Replacement notes on a nanobody against the carbamoyl phosphate synthase MGS-like domain

The target was the MGS-like domain of the carbamoyl phosphate synthase large chain from Leptospira interrogans, part of an enzyme that makes carbamoyl phosphate for arginine and pyrimidine synthesis.

Target sequence: DELPSQGTVFVSINDKTKAELLSYIKDLSELGFNLIATSGTHKFLSDNGILSSKINKVYDGIFPTALDYIRENKIHLIINTPLSRVTRDDSFTIRQAAIRFKVPCLTTSNAAKALIKGMVEMKNKGFTIHSLQEIHAMPKIL

Starting nanobody, the first parent sequence: EVQLVESGGGLVQAGGSLRLSCVASGIDIGGIRMAWYRQPPGNERDWVATIHQTKISYADSVKGRFTVSRDNAKNTLYLQMNSLEPEDTATYYCWDDFLRIWGQGTLVTVSS

In silico complex, binder last:
């Protein structure tokens, strides 16, 4: 799937991966992506100075949920590291929707780190080599 | 249902000040890019300012005179407009980059 250059990232990560992904999620926000998160991840990000917008979990019965936004093409990248044994988590439903609606979905910390690091490097190189024209055309709109 | 509702527009003399508000409902705006645009009478919509996280950017024409702020507890975006000039006359719109929706706008008229 094609990786987004900007847009909205849905983040829902388990407690074991939060600390190691924190700096990478901060990099995403500095790249200019909107960040949306379910309650536990939202609180974690807020506690660490990263703003995200809180969204409803799939199975909480309150709409709209992450699933609704995936179906509506409002989410452009998903970072969802599942708990190893929890089957009642949103994670399975989210991953199935991501496949169906062709939204890139990163399910391991190593994959997320690699992708985000690559995005940072591409953006930096693009701004150095390519982006003088883009900076003048659209530097402050988004 | 998600809505953005602007308010605070009105008639003001050149050199005056106004503060616009954009109240969001149905969506938490804290983690998404929000922007102010304005549409002068008979013209296209022009970018005014953008806020994302704590970073705020302004169009050159308003830099130093306009200030954006956001109150996440009230889910409200503000535009403080000082030293207003007649060319600031426009309908001002709030923009949500996540759902890509506009508010209904609030009219600001700056008289000489």
């Amino acid at each position: 799937d094609e990786l987004p250059s900007q847009g909205t990232v849905f983040v829902s990560i388990n407690d074991k991966t939060k600390a190691e992904l924190l700096s990478y999620i901060k990099d995403l926000s500095e790249l200019g992506f909107n960040l949306i998160a379910t309650s536990g991840t939202h609180k974690f990000l807020s506690d660490n100075g990263i703003l995200s917008s809180k969204i409803n979990k799939v199975y909480d019965g309150i709409f709209p949920t992450a699933l609704d936004y995936i179906r509506e093409n409002k989410i452009h990248l998903i970072i969802n590291t599942p708990l190893s044994r929890v089957t009642r988590d949103d994670s399975f439903t989210i991953r199935q929707a991501a496949i169906r609606f062709k939204v890139p979905c990163l399910t391991t910390s190593n994959a997320a780190k690699a992708l985000i690091k690559g995005m940072v490097e591409m953006k930096n190189k693009g701004f150095t080599i390519h982006s003088l024209q883009e900076i003048h055309a659209m530097p402050k709109i988004l | 249902e998600v809505q953005l509702v602007e308010s605070g527009g009105g008639l003001v003399q050149a050199g005056g000040s106004l503060r616009l508000s954009c109240v969001a409902s149905g969506i938490d705006i804290g983690g998404i890019r929000m922007a102010w645009y304005r549409q002068p009478p008979g013209n296209e919509r022009d970018w005014v300012a953008t806020i994302h996280q704590t970073k705020i950017s302004y169009a050159d024409s308003v830099k130093g005179r306009f200030t954006v702020s956001r109150d996440n507890a009230k889910n409200t975006l503000y535009l403080q407009m000082n030293s207003l000039e007649p060319e600031d006359t426009a309908t001002y719109y709030c923009w949500d980059d996540f759902l890509r929706i506009w508010g209904q706008g609030t009219l600001v008229t700056v008289s000489s």

Every structure and every binding outcome below was computed, not measured. Numbering runs sequentially along each chain shown.

In the starting model, the nanobody lay across a strand of the target (Asn34 to Ile36), the loops beside it (Gly32 and Phe33, Leu51 to Lys54), and a patch around Tyr69 and Lys74. CDR1 supplied Asp28, Gly31, Ile32 and Arg33, which met the first loops and the strand. CDR2 supplied His52 and Gln53, near the target's Ser29, Gly32, Phe33 and Leu51. CDR3 supplied Asp97, hydrogen-bonded to the target's Asn34, and the neighbors Phe98 and Leu99, which covered Tyr69 and Lys74.

The first mutant carried isoleucine 32 to histidine. This CDR1 side chain had rested against the target's Asn34 and Ser53. Predicted binding was far weaker, and the parent sequence stood. The model gave no placement reliable enough to read new contacts from. A likely reason is that histidine, more polar than isoleucine, gave up greasy contact there.

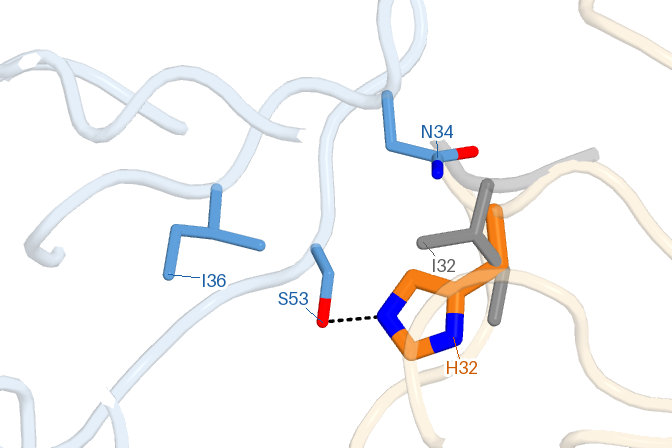
Isoleucine 32 to histidine on the nanobody, old side chain gray and new one orange, with the target's Asn34, Ile36 and Ser53 in blue. Here and below, any dashes link polar atoms that lie close in one sampled model; the discussion ignores those that don't recur across predictions.

Next came isoleucine 29 to glycine, also in CDR1. Isoleucine 29 had made no steady contact with the target. The calculation strongly disfavored the replacement, so the parent sequence was kept. No trustworthy pose came back. Since no target contact was there to lose, the cause may lie inside the nanobody: glycine has no side chain and makes a loop more flexible.

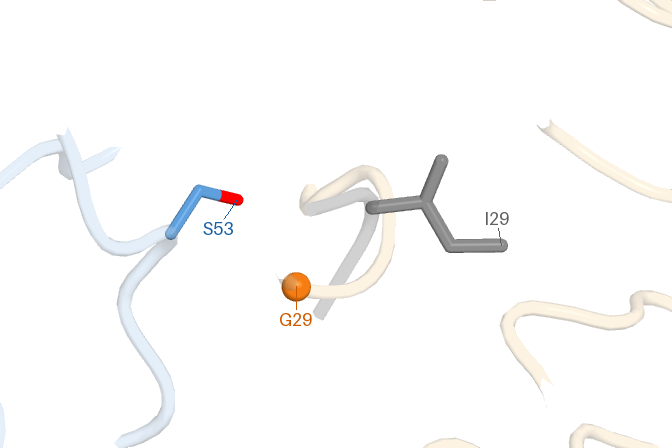
Isoleucine 29 to glycine, the mutant laid onto the parent pose, with the target's Ser53.

Arginine 33 to proline followed. The arginine had worked twice, its side chain hydrogen-bonding to the backbone of the target's Gly32 and its own backbone hydrogen-bonding to Asn34. The model predicted a large loss, and the parent sequence did not change. The mutant's position on the target was left uncertain. Proline has neither arginine's charged side chain nor a backbone NH, so it was probably poorly equipped to replace these bonds.

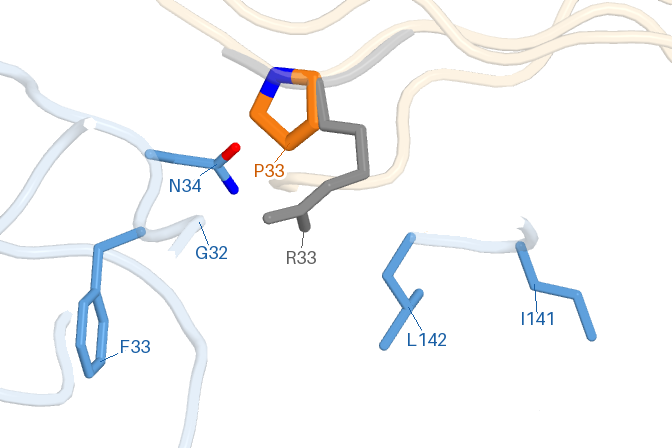
Arginine 33 to proline, the mutant laid onto the parent pose, with the target's Gly32, Phe33, Asn34, Ile141 and Leu142.

The next mutant combined glycine 30 to serine in CDR1 with isoleucine 56 to threonine and serine 57 to glutamate in CDR2. Glycine 30 had only grazed the target's Leu51 and Ser52, and the other two had no steady contact. This was a predicted gain, and the triple mutant became the parent sequence. Serine 30 still only grazed Leu51 and Ser52, and positions 56 and 57 stayed free of the target. The pose shifted, and the nanobody's His52 exchanged its packing on the target's Ser29 for a side-chain hydrogen bond to that residue's backbone. The contacts do not show which replacement mattered.

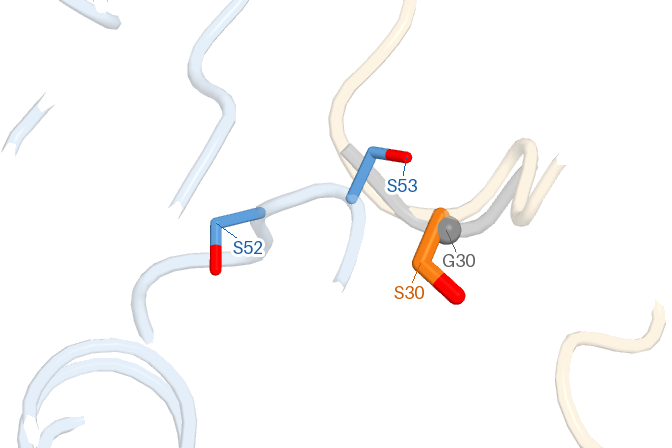
Glycine 30 to serine on the nanobody, with the target's Ser52 and Ser53.

Three replacements were then made together: isoleucine 27 to tyrosine and aspartate 28 to glutamate in CDR1, and leucine 99 to tryptophan in CDR3. Isoleucine 27 had brushed Ser53. Aspartate 28 had packed on Ser53, hydrogen-bonded to it through its backbone, and reached the backbone of Lys54 with its side chain. Leucine 99 had covered Tyr69 and Lys74, with a backbone hydrogen bond to Lys74. Predicted affinity was much lower, and the parent sequence was retained. Glutamate 28 kept both hydrogen bonds but not the packing, while tryptophan 99 added contact with the target's Glu72. Elsewhere, the backbone pairing between the nanobody's Gly31 and the target's Leu35 was lost. The larger side chains may have disturbed that pairing, though the trio cannot be separated.

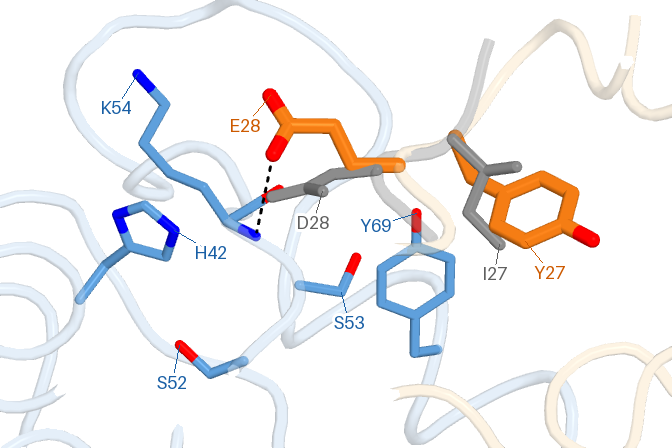
Aspartate 28 to glutamate and isoleucine 27 to tyrosine, with the target's His42, Ser52, Ser53, Lys54 and Tyr69.

Leucine 99 was next replaced alone, by aspartate. The leucine had the same contacts with Tyr69 and Lys74 as before. The mutant was much less likely to bind, by the model, and the parent sequence held. Its pose could not be trusted. Aspartate might have been expected to suit the positive charge of Lys74, but it probably could not replace leucine's greasy contact with Tyr69.

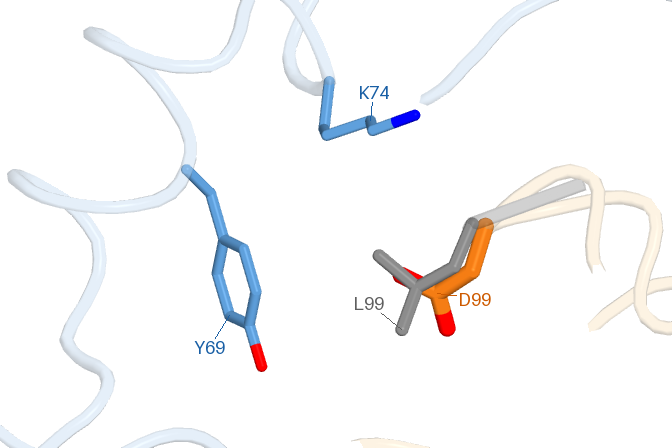
Leucine 99 to aspartate, the mutant laid onto the parent pose, with the target's Tyr69 and Lys74.

Lysine 55 to arginine was a conservative replacement in CDR2, where the lysine had only skimmed the target's Glu30. Even so, it brought a large predicted loss, and the parent sequence remained. Arginine 55 skimmed Glu30 in the same way, and the positive charge was preserved. The pose shifted, and His52 lost its hydrogen bond to the backbone of Ser29. These contacts do not account for so large a drop.

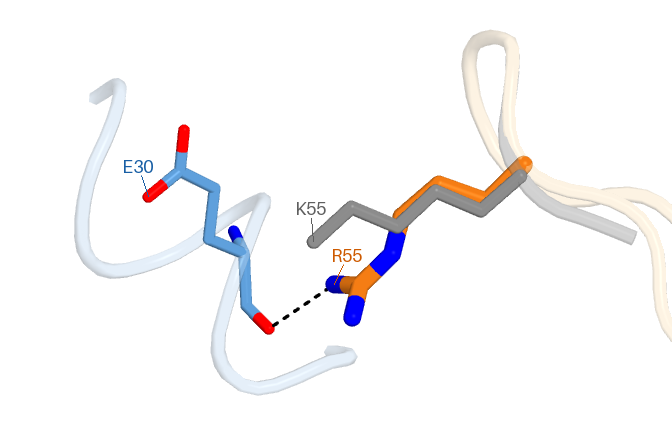
Lysine 55 to arginine on the nanobody, with the target's Glu30.

Position 30 was revisited with serine 30 to tyrosine; the serine had only grazed Leu51 and Ser52. The calculation disfavored this mutant, though less severely than many others, and it was not carried forward. Tyrosine 30 in fact gained contact, packing on Leu51 and hydrogen-bonding to Ser53 through its backbone, while the pose shifted. The bulkier side chain may have cost more in fit than it returned, but the contacts alone do not show it.

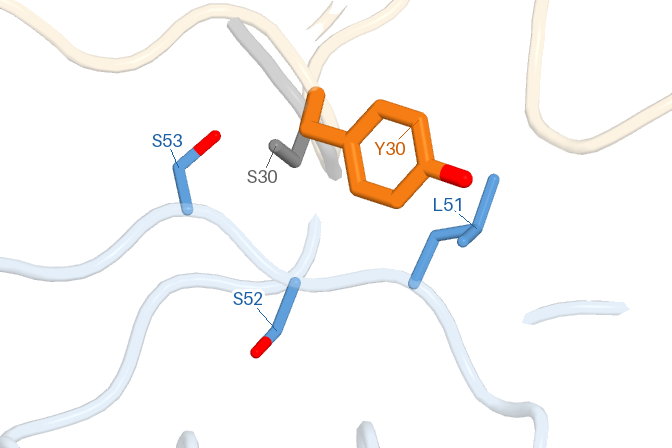
Serine 30 to tyrosine on the nanobody, with the target's Leu51, Ser52 and Ser53.

Another triple mutant joined isoleucine 27 to asparagine, serine 30 to histidine and phenylalanine 98 to isoleucine. The first two positions had touched the target only lightly, at Ser53 and at Leu51 and Ser52. Phenylalanine 98, in CDR3, had packed against Thr8, Ile36, Tyr69 and Lys74. Predicted binding fell steeply, leaving the parent sequence in place. No dependable contacts could be read. Loss of the aromatic ring at 98 is a plausible contributor, but the other two replacements cannot be cleared.

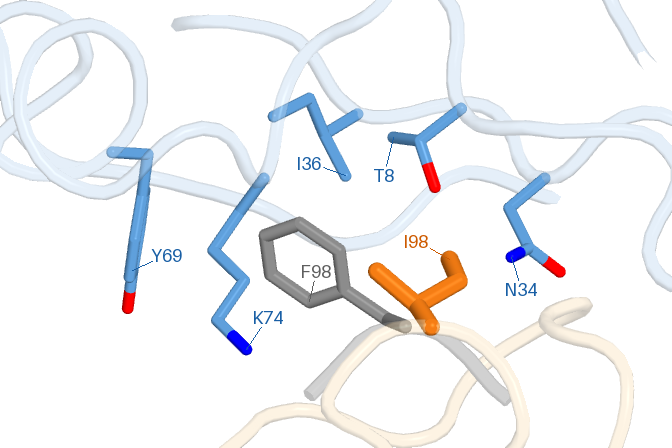
Phenylalanine 98 to isoleucine, the mutant laid onto the parent pose, with the target's Thr8, Asn34, Ile36, Tyr69 and Lys74.

Isoleucine 32 to tyrosine tested a larger, aromatic side chain where the isoleucine now packed on Ser53 alone. It was strongly disfavored by the calculation, and the parent sequence stayed. The model did not settle on a believable arrangement. Tyrosine is bulkier than isoleucine and carries a polar hydroxyl, so it was probably a poor fit.

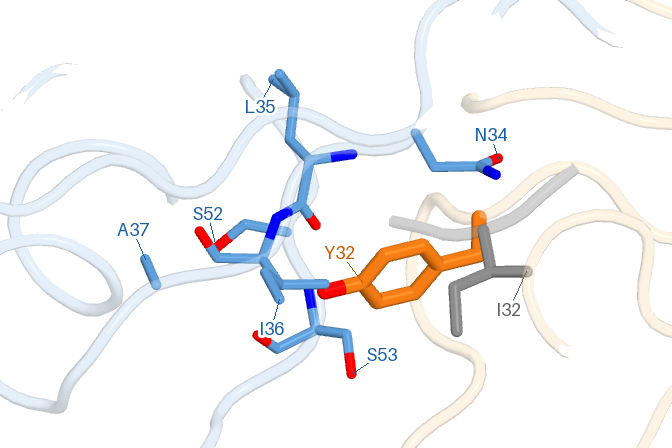
Isoleucine 32 to tyrosine, the mutant laid onto the parent pose, with the target's Asn34, Leu35, Ile36, Ala37, Ser52 and Ser53.

Phenylalanine 98 to tyrosine kept the ring and added one hydroxyl. The phenylalanine had lain against Thr8, Ile36, Tyr69 and Lys74. Predicted affinity was far lower, and the replacement was dropped. Tyrosine 98 still met Thr8, Ile36 and Tyr69 but no longer packed on Lys74. The pose shifted, and the pairing of Gly31 with the target's Leu35 was lost. The added polar group may have been unwelcome in a largely greasy contact.

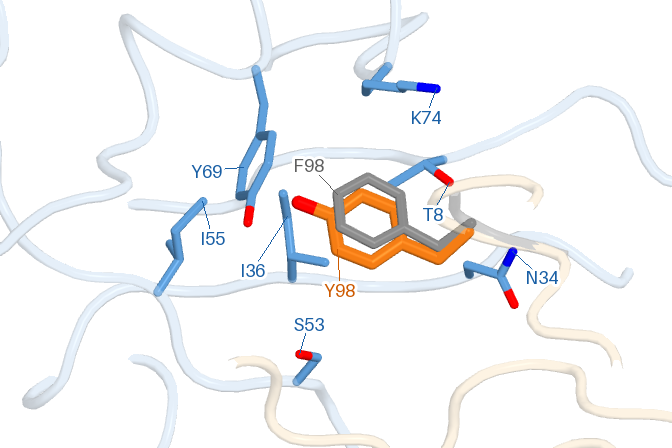
Phenylalanine 98 to tyrosine, with the target's Thr8, Asn34, Ile36, Ser53, Ile55, Tyr69 and Lys74.

Histidine 52 to tyrosine changed the CDR2 residue that had packed on Gly32 and hydrogen-bonded, through its side chain, to the backbones of Ser29 and Phe33. A large loss was predicted, so the parent sequence continued. The nanobody settled in a different pose, with tyrosine 52 against the target's Val58 and Tyr59 and hydrogen-bonded to Asp90. Tyrosine is larger than histidine and probably could not take over its role at the original site.

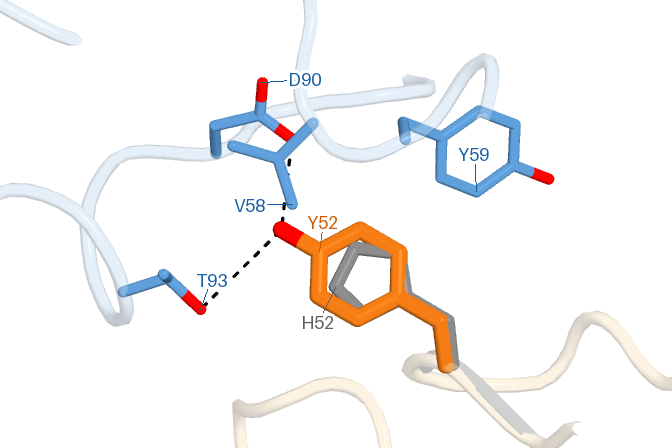
Histidine 52 to tyrosine, the parent nanobody laid onto the new pose, with the target's Val58, Tyr59, Asp90 and Thr93.

Arginine 100 to serine removed a charged CDR3 side chain that had hydrogen-bonded to the target's Ser5. Predicted binding was stronger, and this mutant became the parent sequence. Serine 100 made no steady contact, the pose shifted, and His52 lost its hydrogen bond to the backbone of Ser29 while keeping the one to Phe33. On contacts alone this looks like a loss, so they do not explain the gain.

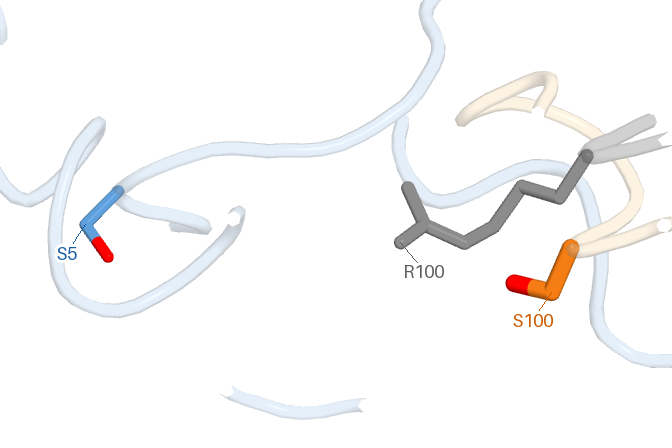
Arginine 100 to serine on the nanobody, with the target's Ser5.

A further mutant combined aspartate 28 to serine, glycine 31 to lysine and leucine 99 to lysine. Aspartate 28 had held Ser53 and the backbone of Lys54, glycine 31 had made backbone hydrogen bonds to Leu35 and Ser53, and leucine 99 had covered Tyr69 and Lys74. The model made this mutant far less likely to bind, and the parent sequence was unchanged. It offered no pose worth interpreting. Lysine 99 would have brought a positive charge close to the target's Lys74, a probable source of repulsion, but the three effects cannot be told apart.

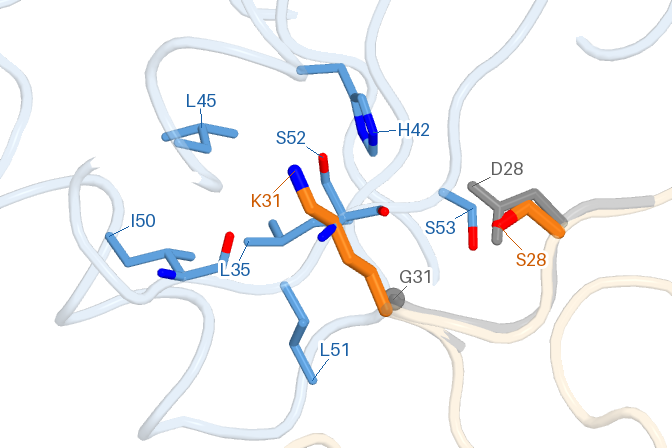
Glycine 31 to lysine and aspartate 28 to serine, the mutant laid onto the parent pose, with the target's Leu35, His42, Leu45, Ile50, Leu51, Ser52 and Ser53.

The last mutant joined isoleucine 32 to threonine, histidine 52 to leucine and phenylalanine 98 to leucine. These residues had packed on Ser53, on Gly32 with a hydrogen bond to the backbone of Phe33, and on Thr8, Ile36, Tyr69 and Lys74, respectively. A steep predicted loss followed, and the parent sequence stood. Threonine 32 touched Asn34 instead of Ser53, leucine 52 kept Gly32 but not the hydrogen bond, and leucine 98 no longer packed on Lys74. Leucine's side chain cannot hydrogen-bond, which probably contributed, though no single replacement can be blamed.

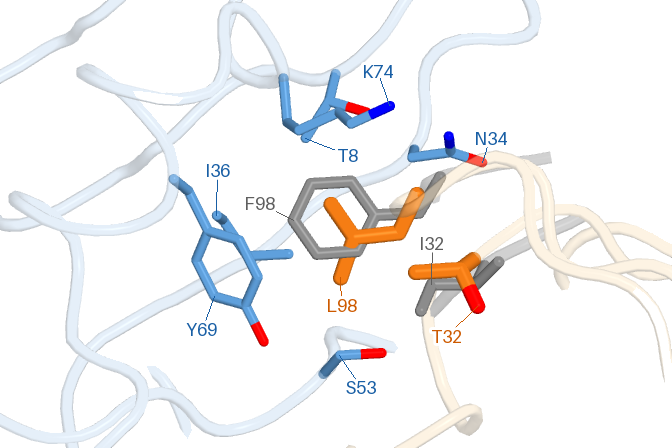
Phenylalanine 98 to leucine and isoleucine 32 to threonine, with the target's Thr8, Asn34, Ile36, Ser53, Tyr69 and Lys74.

The best design overall was therefore the parent sequence carrying serine 30, threonine 56, glutamate 57 and serine 100, with a large predicted gain over the starting nanobody.

Final nanobody: EVQLVESGGGLVQAGGSLRLSCVASGIDISGIRMAWYRQPPGNERDWVATIHQTKTEYADSVKGRFTVSRDNAKNTLYLQMNSLEPEDTATYYCWDDFLSIWGQGTLVTVSS

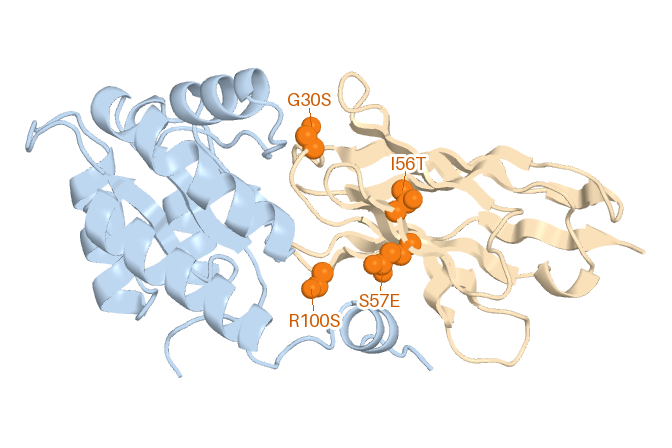
The whole final complex, target pale blue and nanobody pale orange, with the side chains that differ from the start as orange spheres.

For this target, the predictions favor a nanobody that keeps its CDR3 anchor: phenylalanine at 98, where even tyrosine was costly, and leucine at 99, where aspartate alone failed and the mixed mutants with tryptophan or lysine fared no better. They favor isoleucine at 32, neither more polar nor bulkier, and histidine at 52, small enough for the site and able to hydrogen-bond to the target's backbone. Arginine 33 should stay in preference to proline. Aspartate 28 and glycine 31 hold the target's Ser53, Lys54 and Leu35, but they were changed only in company, so the case for them is less certain. Asp97 and Gln53 also hydrogen-bond to the target and were never tested. Away from the main contacts, isoleucine 29 and lysine 55 still proved sensitive, so a residue with little or no contact is not automatically free to change. Serine at 30 sat within a favored trio, while tyrosine there was disfavored; serine at 100 was favored on its own. What to avoid, by these predictions, is charge at 99, a hydroxyl on the ring at 98, and extra bulk at 30, 32 or 52, even when a model shows new contacts in return.